Student: The target is a DUF559 domain-containing protein from Hyphomonadaceae.

Target sequence: MPGSFSRKPEQTRRARELRQSASRTERRLWPLLSRGQMGASFRRQHPVGPYFLDYYCPSLKLAVEVDGDWHDEAADARRDAFLASKHITVLRIPVSHIDDSLAAVADRIRREVELRLRQKD

Starting minibinder sequence: HLSREEAFARWVASLARLGEREWELEVRNEEEGESEGGRERERRDERELDRQRAELRKIYLAILAA

The predicted pose of the binder on its target:
């Protein structure tokens, strides 16, 4: 069967470009949250109802969300209300803050995780 | 003698570098496809990354204990 299994060259380049753009933030942030590095297990793209959480720790009910260029204030309000009804706290982090100081972002996340770990029984 | 804040900042920088390495390996693995050699290399790469993650976890715990 001729190369029908692969993406067309145009689609491959586009997919690579999207991964490169999205993964800059993920490359820098996900290592901090993965594999229990801060003492809490986060999952990427976790489904909750009709939504996906960027990073979510079920045991702490803590989501970390990166604010990107796409922003809809009405949709955000509905999403926030839904997540609040599930008792999920969302830490919203602007992409510019990650670019400016990953250490400051990491410290903010660390403080929230440690607070919740102390409160957990 | 590093302060706790300085040690934490270095820990963050080290994780960021690890994340860049993970990305580089993921891109390479996608370009090589699902050959037997590619799968073997991927498993070796993952073991190496796991060793680095474990070391950084120990450093994090030491920072918290300080």

Where does this two-helix binder sit?

Tutor: Its site spans two helical stretches of the target, R27 to L32 and L102 to R110, and the loop from S34 to G39. Arginines border a hydrophobic patch that includes P31, L32, M38 and L102. All structures and outcomes here are computer predictions, with binding judged from a model's rating of the interface rather than measured.

Student: Binder V12 rests against target L32, L102, A103 and A106. What does V12I do?

Tutor: It is expected to hurt. The pose shifts: I12 keeps target A103 and A106 and reaches D107, but leaves L32 and L102, while binder F8 and W11 also lose contacts. The extra carbon seems hard to accommodate in this setting. The start remains our reference, the best design so far.

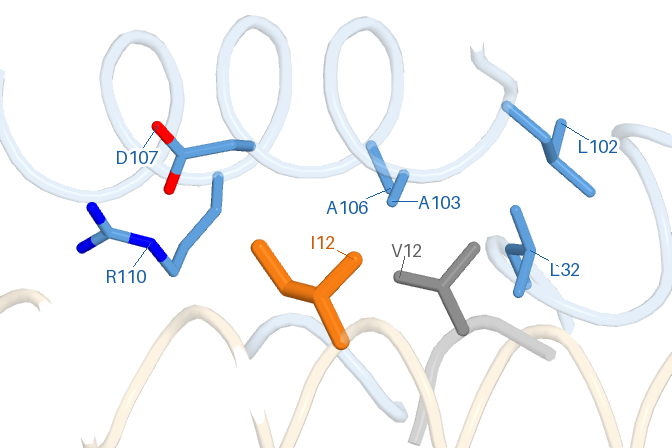
V12I is shown near target L32, L102, A103 and A106, with the old side chain gray, the new one orange and target residues blue. In every panel, a dashed line is a polar contact in that particular model; a bond that most other predictions lack is treated as absent in the text.

Student: How about V12F, R53L and Y60F? Binder R53 lies against target R35 and makes a backbone hydrogen bond to Q37, while binder Y60 contacts target M38 and R110.

Tutor: Computed binding goes down sharply, and no reliable pose emerges. Phenylalanine may crowd position 12, but the three effects cannot be separated.

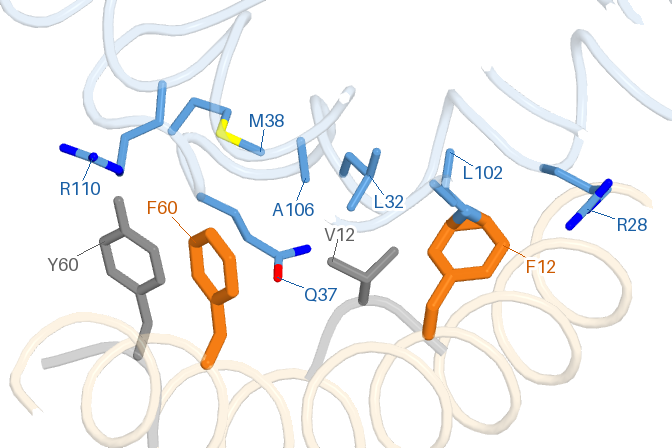
V12F and Y60F appear with target L32, M38, L102 and R110.

Student: Take A9S, L15V and R57I. Binder A9 grazes target A103, L15 nestles against target P31, L32 and Q37, and R57 hydrogen-bonds to the target's Q37 backbone.

Tutor: That variant is computed to be very unfavorable, with no trustworthy placement. Valine has less reach than leucine and isoleucine's side chain cannot hydrogen-bond, so either loss could contribute.

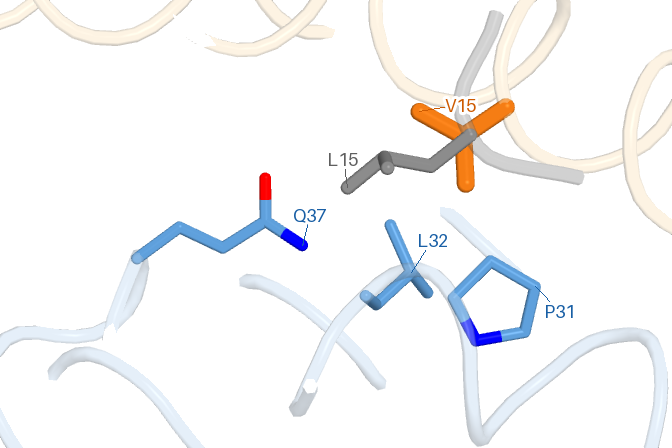
L15V is shown beside target P31, L32 and Q37.

Student: What about R53Y alone, replacing the binder arginine next to target R35?

Tutor: It is expected to enhance affinity, and this variant becomes the reference. Y53 lies against target P31, R35 and Q37 and keeps the backbone hydrogen bond. Binder E22 also gains a salt bridge to target R35, and binder Y60 a hydrogen bond to target E114. Tyrosine probably relieves repulsion between two positive charges while offering a broad ring for packing.

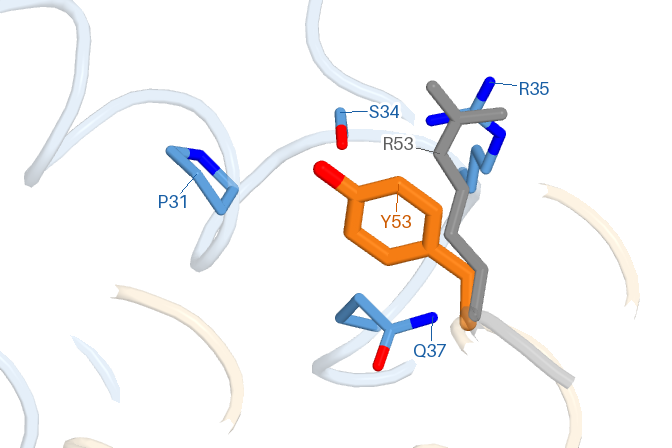
R53Y is shown with target P31, S34, R35 and Q37.

Student: In this reference, binder W23 leans on target R27. What happens with W23D?

Tutor: Computed binding is essentially unchanged, so the reference keeps W23. Binder D23 and E26 both form salt bridges with target R27, which may just offset the lost ring packing.

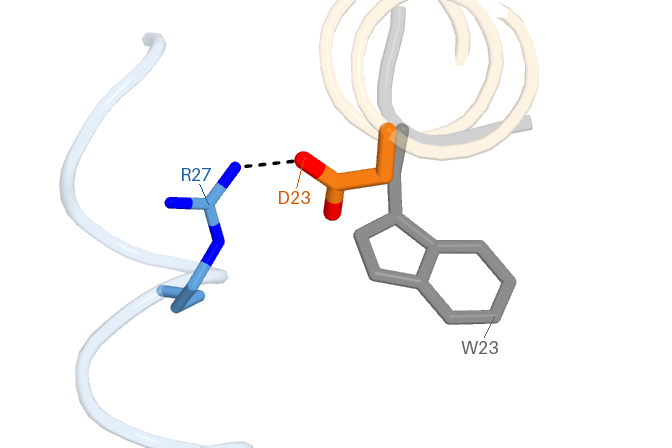
W23D appears next to target R27.

Student: And L15E, D50K and Y60Q? Binder L15 sits by target P31 and L32, D50 pairs with target R35, and Y60 meets target M38, R110 and E114.

Tutor: Together they are expected to reduce affinity greatly. There is no dependable pose to inspect, but a charge in the hydrophobic patch, a lysine facing arginine and a missing ring are all plausible costs.

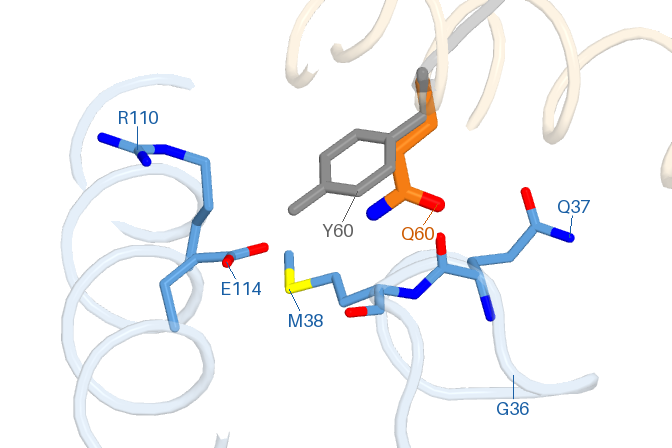
Y60Q is shown near target M38, R110 and E114, with the variant laid onto the earlier design's pose.

Student: Consider F8Y, L15R and L64M. Binder F8 covers target A106, D107 and R110, L15 adjoins target L32, and L64 only brushes target R110 and E114.

Tutor: Computed binding falls steeply, leaving the binder's placement uncertain. Every swap so far at position 15 accompanies a large drop, suggesting that leucine suits it, though none isolates that position.

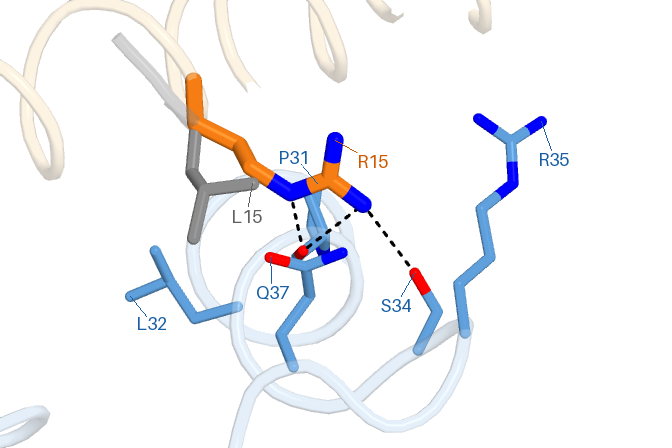
L15R appears among target P31, L32, R35 and Q37.

Student: What of E20D, Y53I and Y60I? Binder E20 forms a salt bridge with target R27, while the tyrosines lie along the target loop, around R35 and M38.

Tutor: This set is expected to hurt badly, and the model settles on no clear pose. Shortening the acid may weaken its pairing, and isoleucines may fail to cover the surface that the rings do.

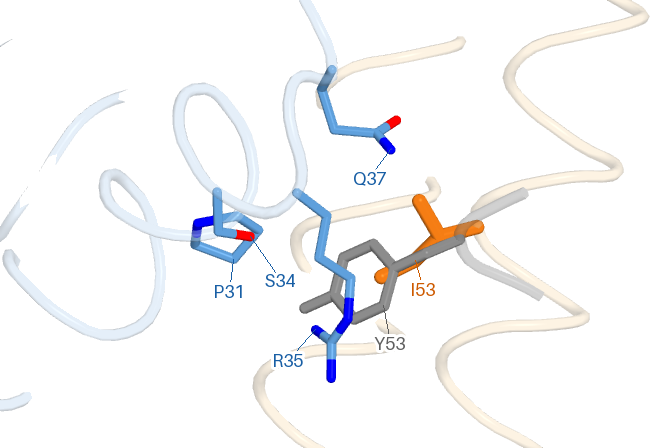
Y53I is shown by target P31, R35 and Q37, with the variant overlaid on the earlier design's pose.

Student: Binder G19 makes only glancing contact with target R27 and P31. How does G19L fare?

Tutor: This single swap is computed to be highly unfavorable. No reliable pose shows why, but the helix probably passes too close to the target here to admit a bulky side chain.

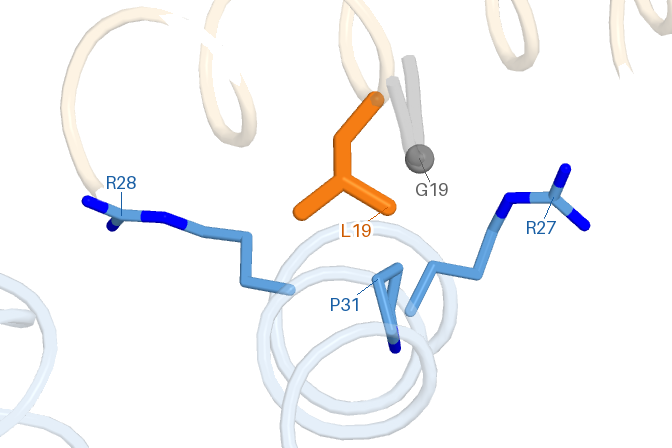
G19L is shown with target R27, R28 and P31.

Student: Suppose we combine E22W, Y60W and L64E. Binder E22 pairs with target R35, Y60 contacts target M38, R110 and E114, and L64 skims the last two.

Tutor: Computed binding goes far down, again without a credible pose. Losing the salt bridge or enlarging the ring at 60 could be responsible, as could the new charge at 64.

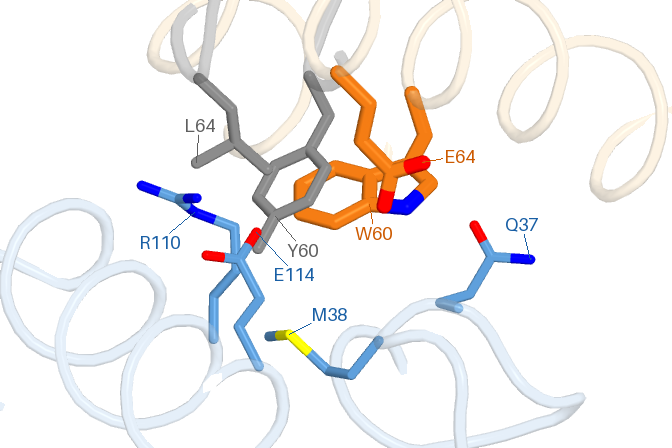
Y60W and L64E appear near target M38, R110 and E114.

Student: What does F8I do on its own, where the binder's ring meets target A106, D107 and R110?

Tutor: It is expected to reduce affinity. I8 scarcely reaches target R110, and a new hydrogen bond from binder R57 to the target's G36 backbone apparently cannot make up for the lost packing.

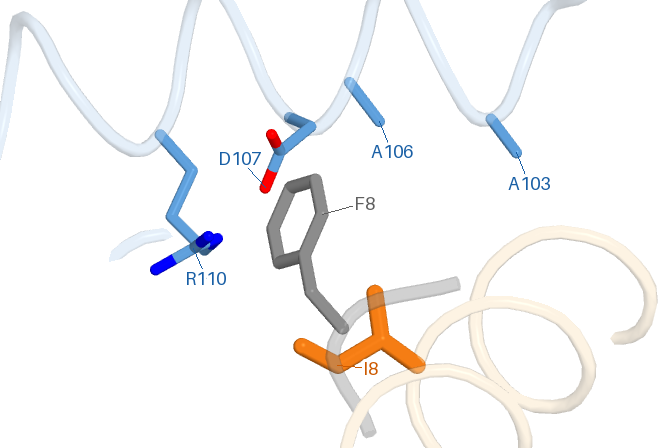
F8I is shown beside target A106, D107 and R110.

Student: How about A16I, E20K and Y60N? Binder A16 lightly touches target L102, E20 pairs with target R27, and Y60 rests on target M38 and R110.

Tutor: The combination is computed to be strongly unfavorable. I16 does press against target L102, but K20 has no stable partner, and N60 trades the ring's contacts for a hydrogen bond to the target's Q37 backbone. Binder R57 moves its bond from target Q37 to G36, and binder E46 loses target R35. The lost packing and salt bridges likely outweigh the gains.

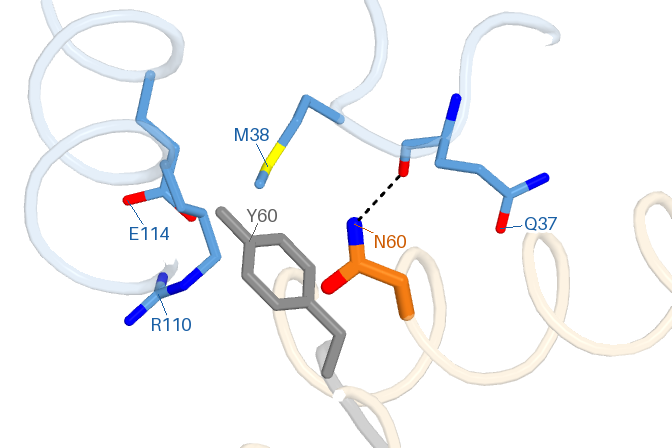
Y60N appears with target Q37, M38, R110 and E114.

Student: And F8H, putting a different ring against target A106, D107 and R110?

Tutor: Computed binding goes down. H8 retains target A106 and D107 but not R110, and binder Y60 loses its bond to target E114. The smaller, more polar ring probably covers this surface less well.

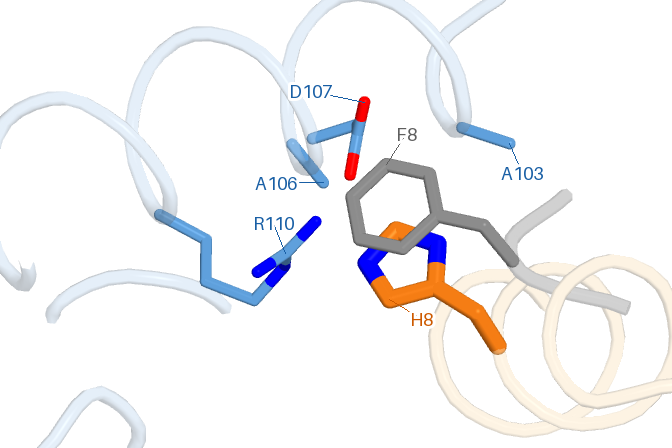
F8H is shown near target A106, D107 and R110.

Student: What does Y60Q do alone, given the tyrosine's contacts with target M38, R110 and E114?

Tutor: It is expected to hurt severely. Q60 hydrogen-bonds to the target's Q37 backbone instead. Binder L64 now meets target R110, but binder W11 and V12 lose target M38 and L32, respectively. This suggests that the tyrosine helps seat the wider interface.

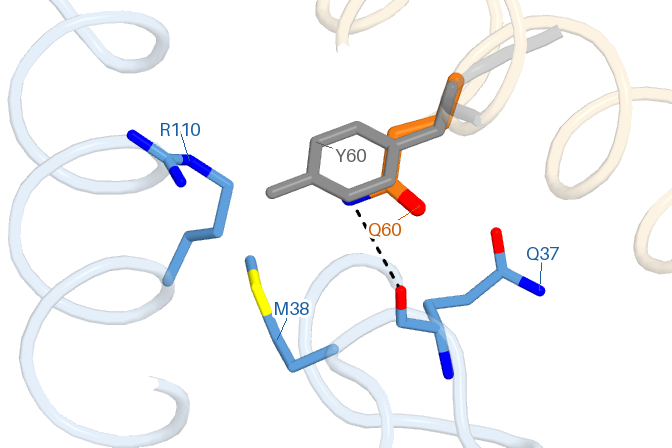
Y60Q is shown with target Q37, M38 and R110, with the old binder laid onto the new pose.

Student: Binder R47 has no lasting contact with the target. What about R47S?

Tutor: The swap is computed to be roughly neutral, and the reference stays. S47 finds no steady partner either, presumably explaining the indifference.

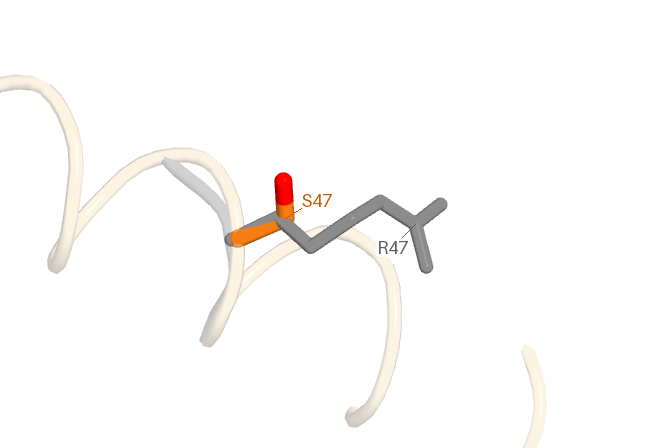
R47S is shown with the old binder laid onto the new pose and no target residue near enough to draw.

Student: Take W11Y, V12I and N29H. Binder W11 touches target M38, V12 sits among target L32, L102, A103 and A106, and N29 has no consistent target contact.

Tutor: This variant is expected to enhance affinity greatly and becomes the reference. Y11 hydrogen-bonds to target Q37, I12 rests on target L102 and A103, and H29 still lacks a steady partner. Binder E22 gains hydrogen bonds to target W30 and S34, and binder E26 a salt bridge to target R44, while binder F8 loses its packing. Since V12I alone is computed to hurt the starting design, its effect may depend on its neighbors. Perhaps the smaller ring at 11 lets the helix settle toward the loop, but no single swap can take the credit.

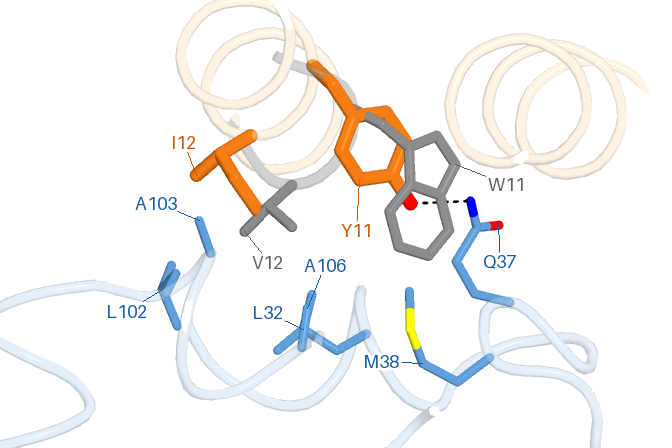
V12I and W11Y appear with target Q37, M38, L102 and A103.

Student: Which design is best overall?

Tutor: That last variant, carrying W11Y, V12I, N29H and R53Y. Its computed binding is far above the start's, and its interface is predicted with confidence.

Final sequence: HLSREEAFARYIASLARLGEREWELEVRHEEEGESEGGRERERRDERELDRQYAELRKIYLAILAA

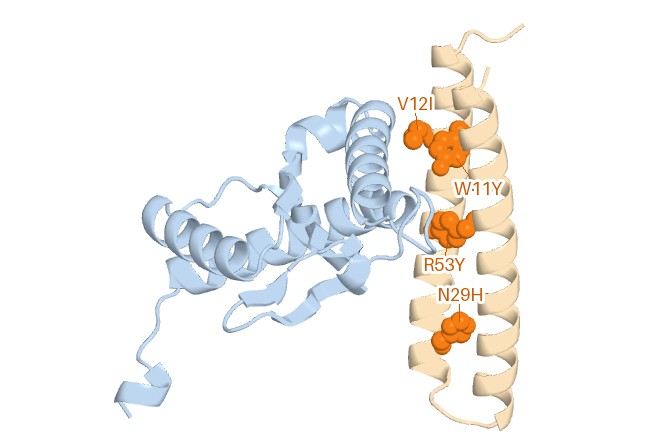
The whole final complex is shown with the target pale blue, the binder pale orange and side chains that differ from the start as orange spheres.

Student: So what does this target want from a binder?

Tutor: The predictions favor tyrosines at binder positions 53 and 60, one against target P31 and R35, the other against target M38 and R110. Single swaps support both. With less direct evidence, they favor aliphatic side chains at binder 12 and 15 over the hydrophobic patch, and hydrogen bonds from binder Y11 and R57 to target Q37.

Around that core, they favor acids facing the target's arginines: binder E20 for R27, E26 for R44, and E22, E46 and D50 for R35. Binder position 23 tolerates aspartate and 47 serine. Phenylalanine is preferred to isoleucine or histidine at 8 in the earlier setting, although the best design does without its packing.

The predictions argue against bulk at binder position 19, a smaller polar residue at 60 and arginine at 53. More tentatively, since those swaps come in groups, they also argue against a charge at 15 or lysines in place of the acids that face target arginines.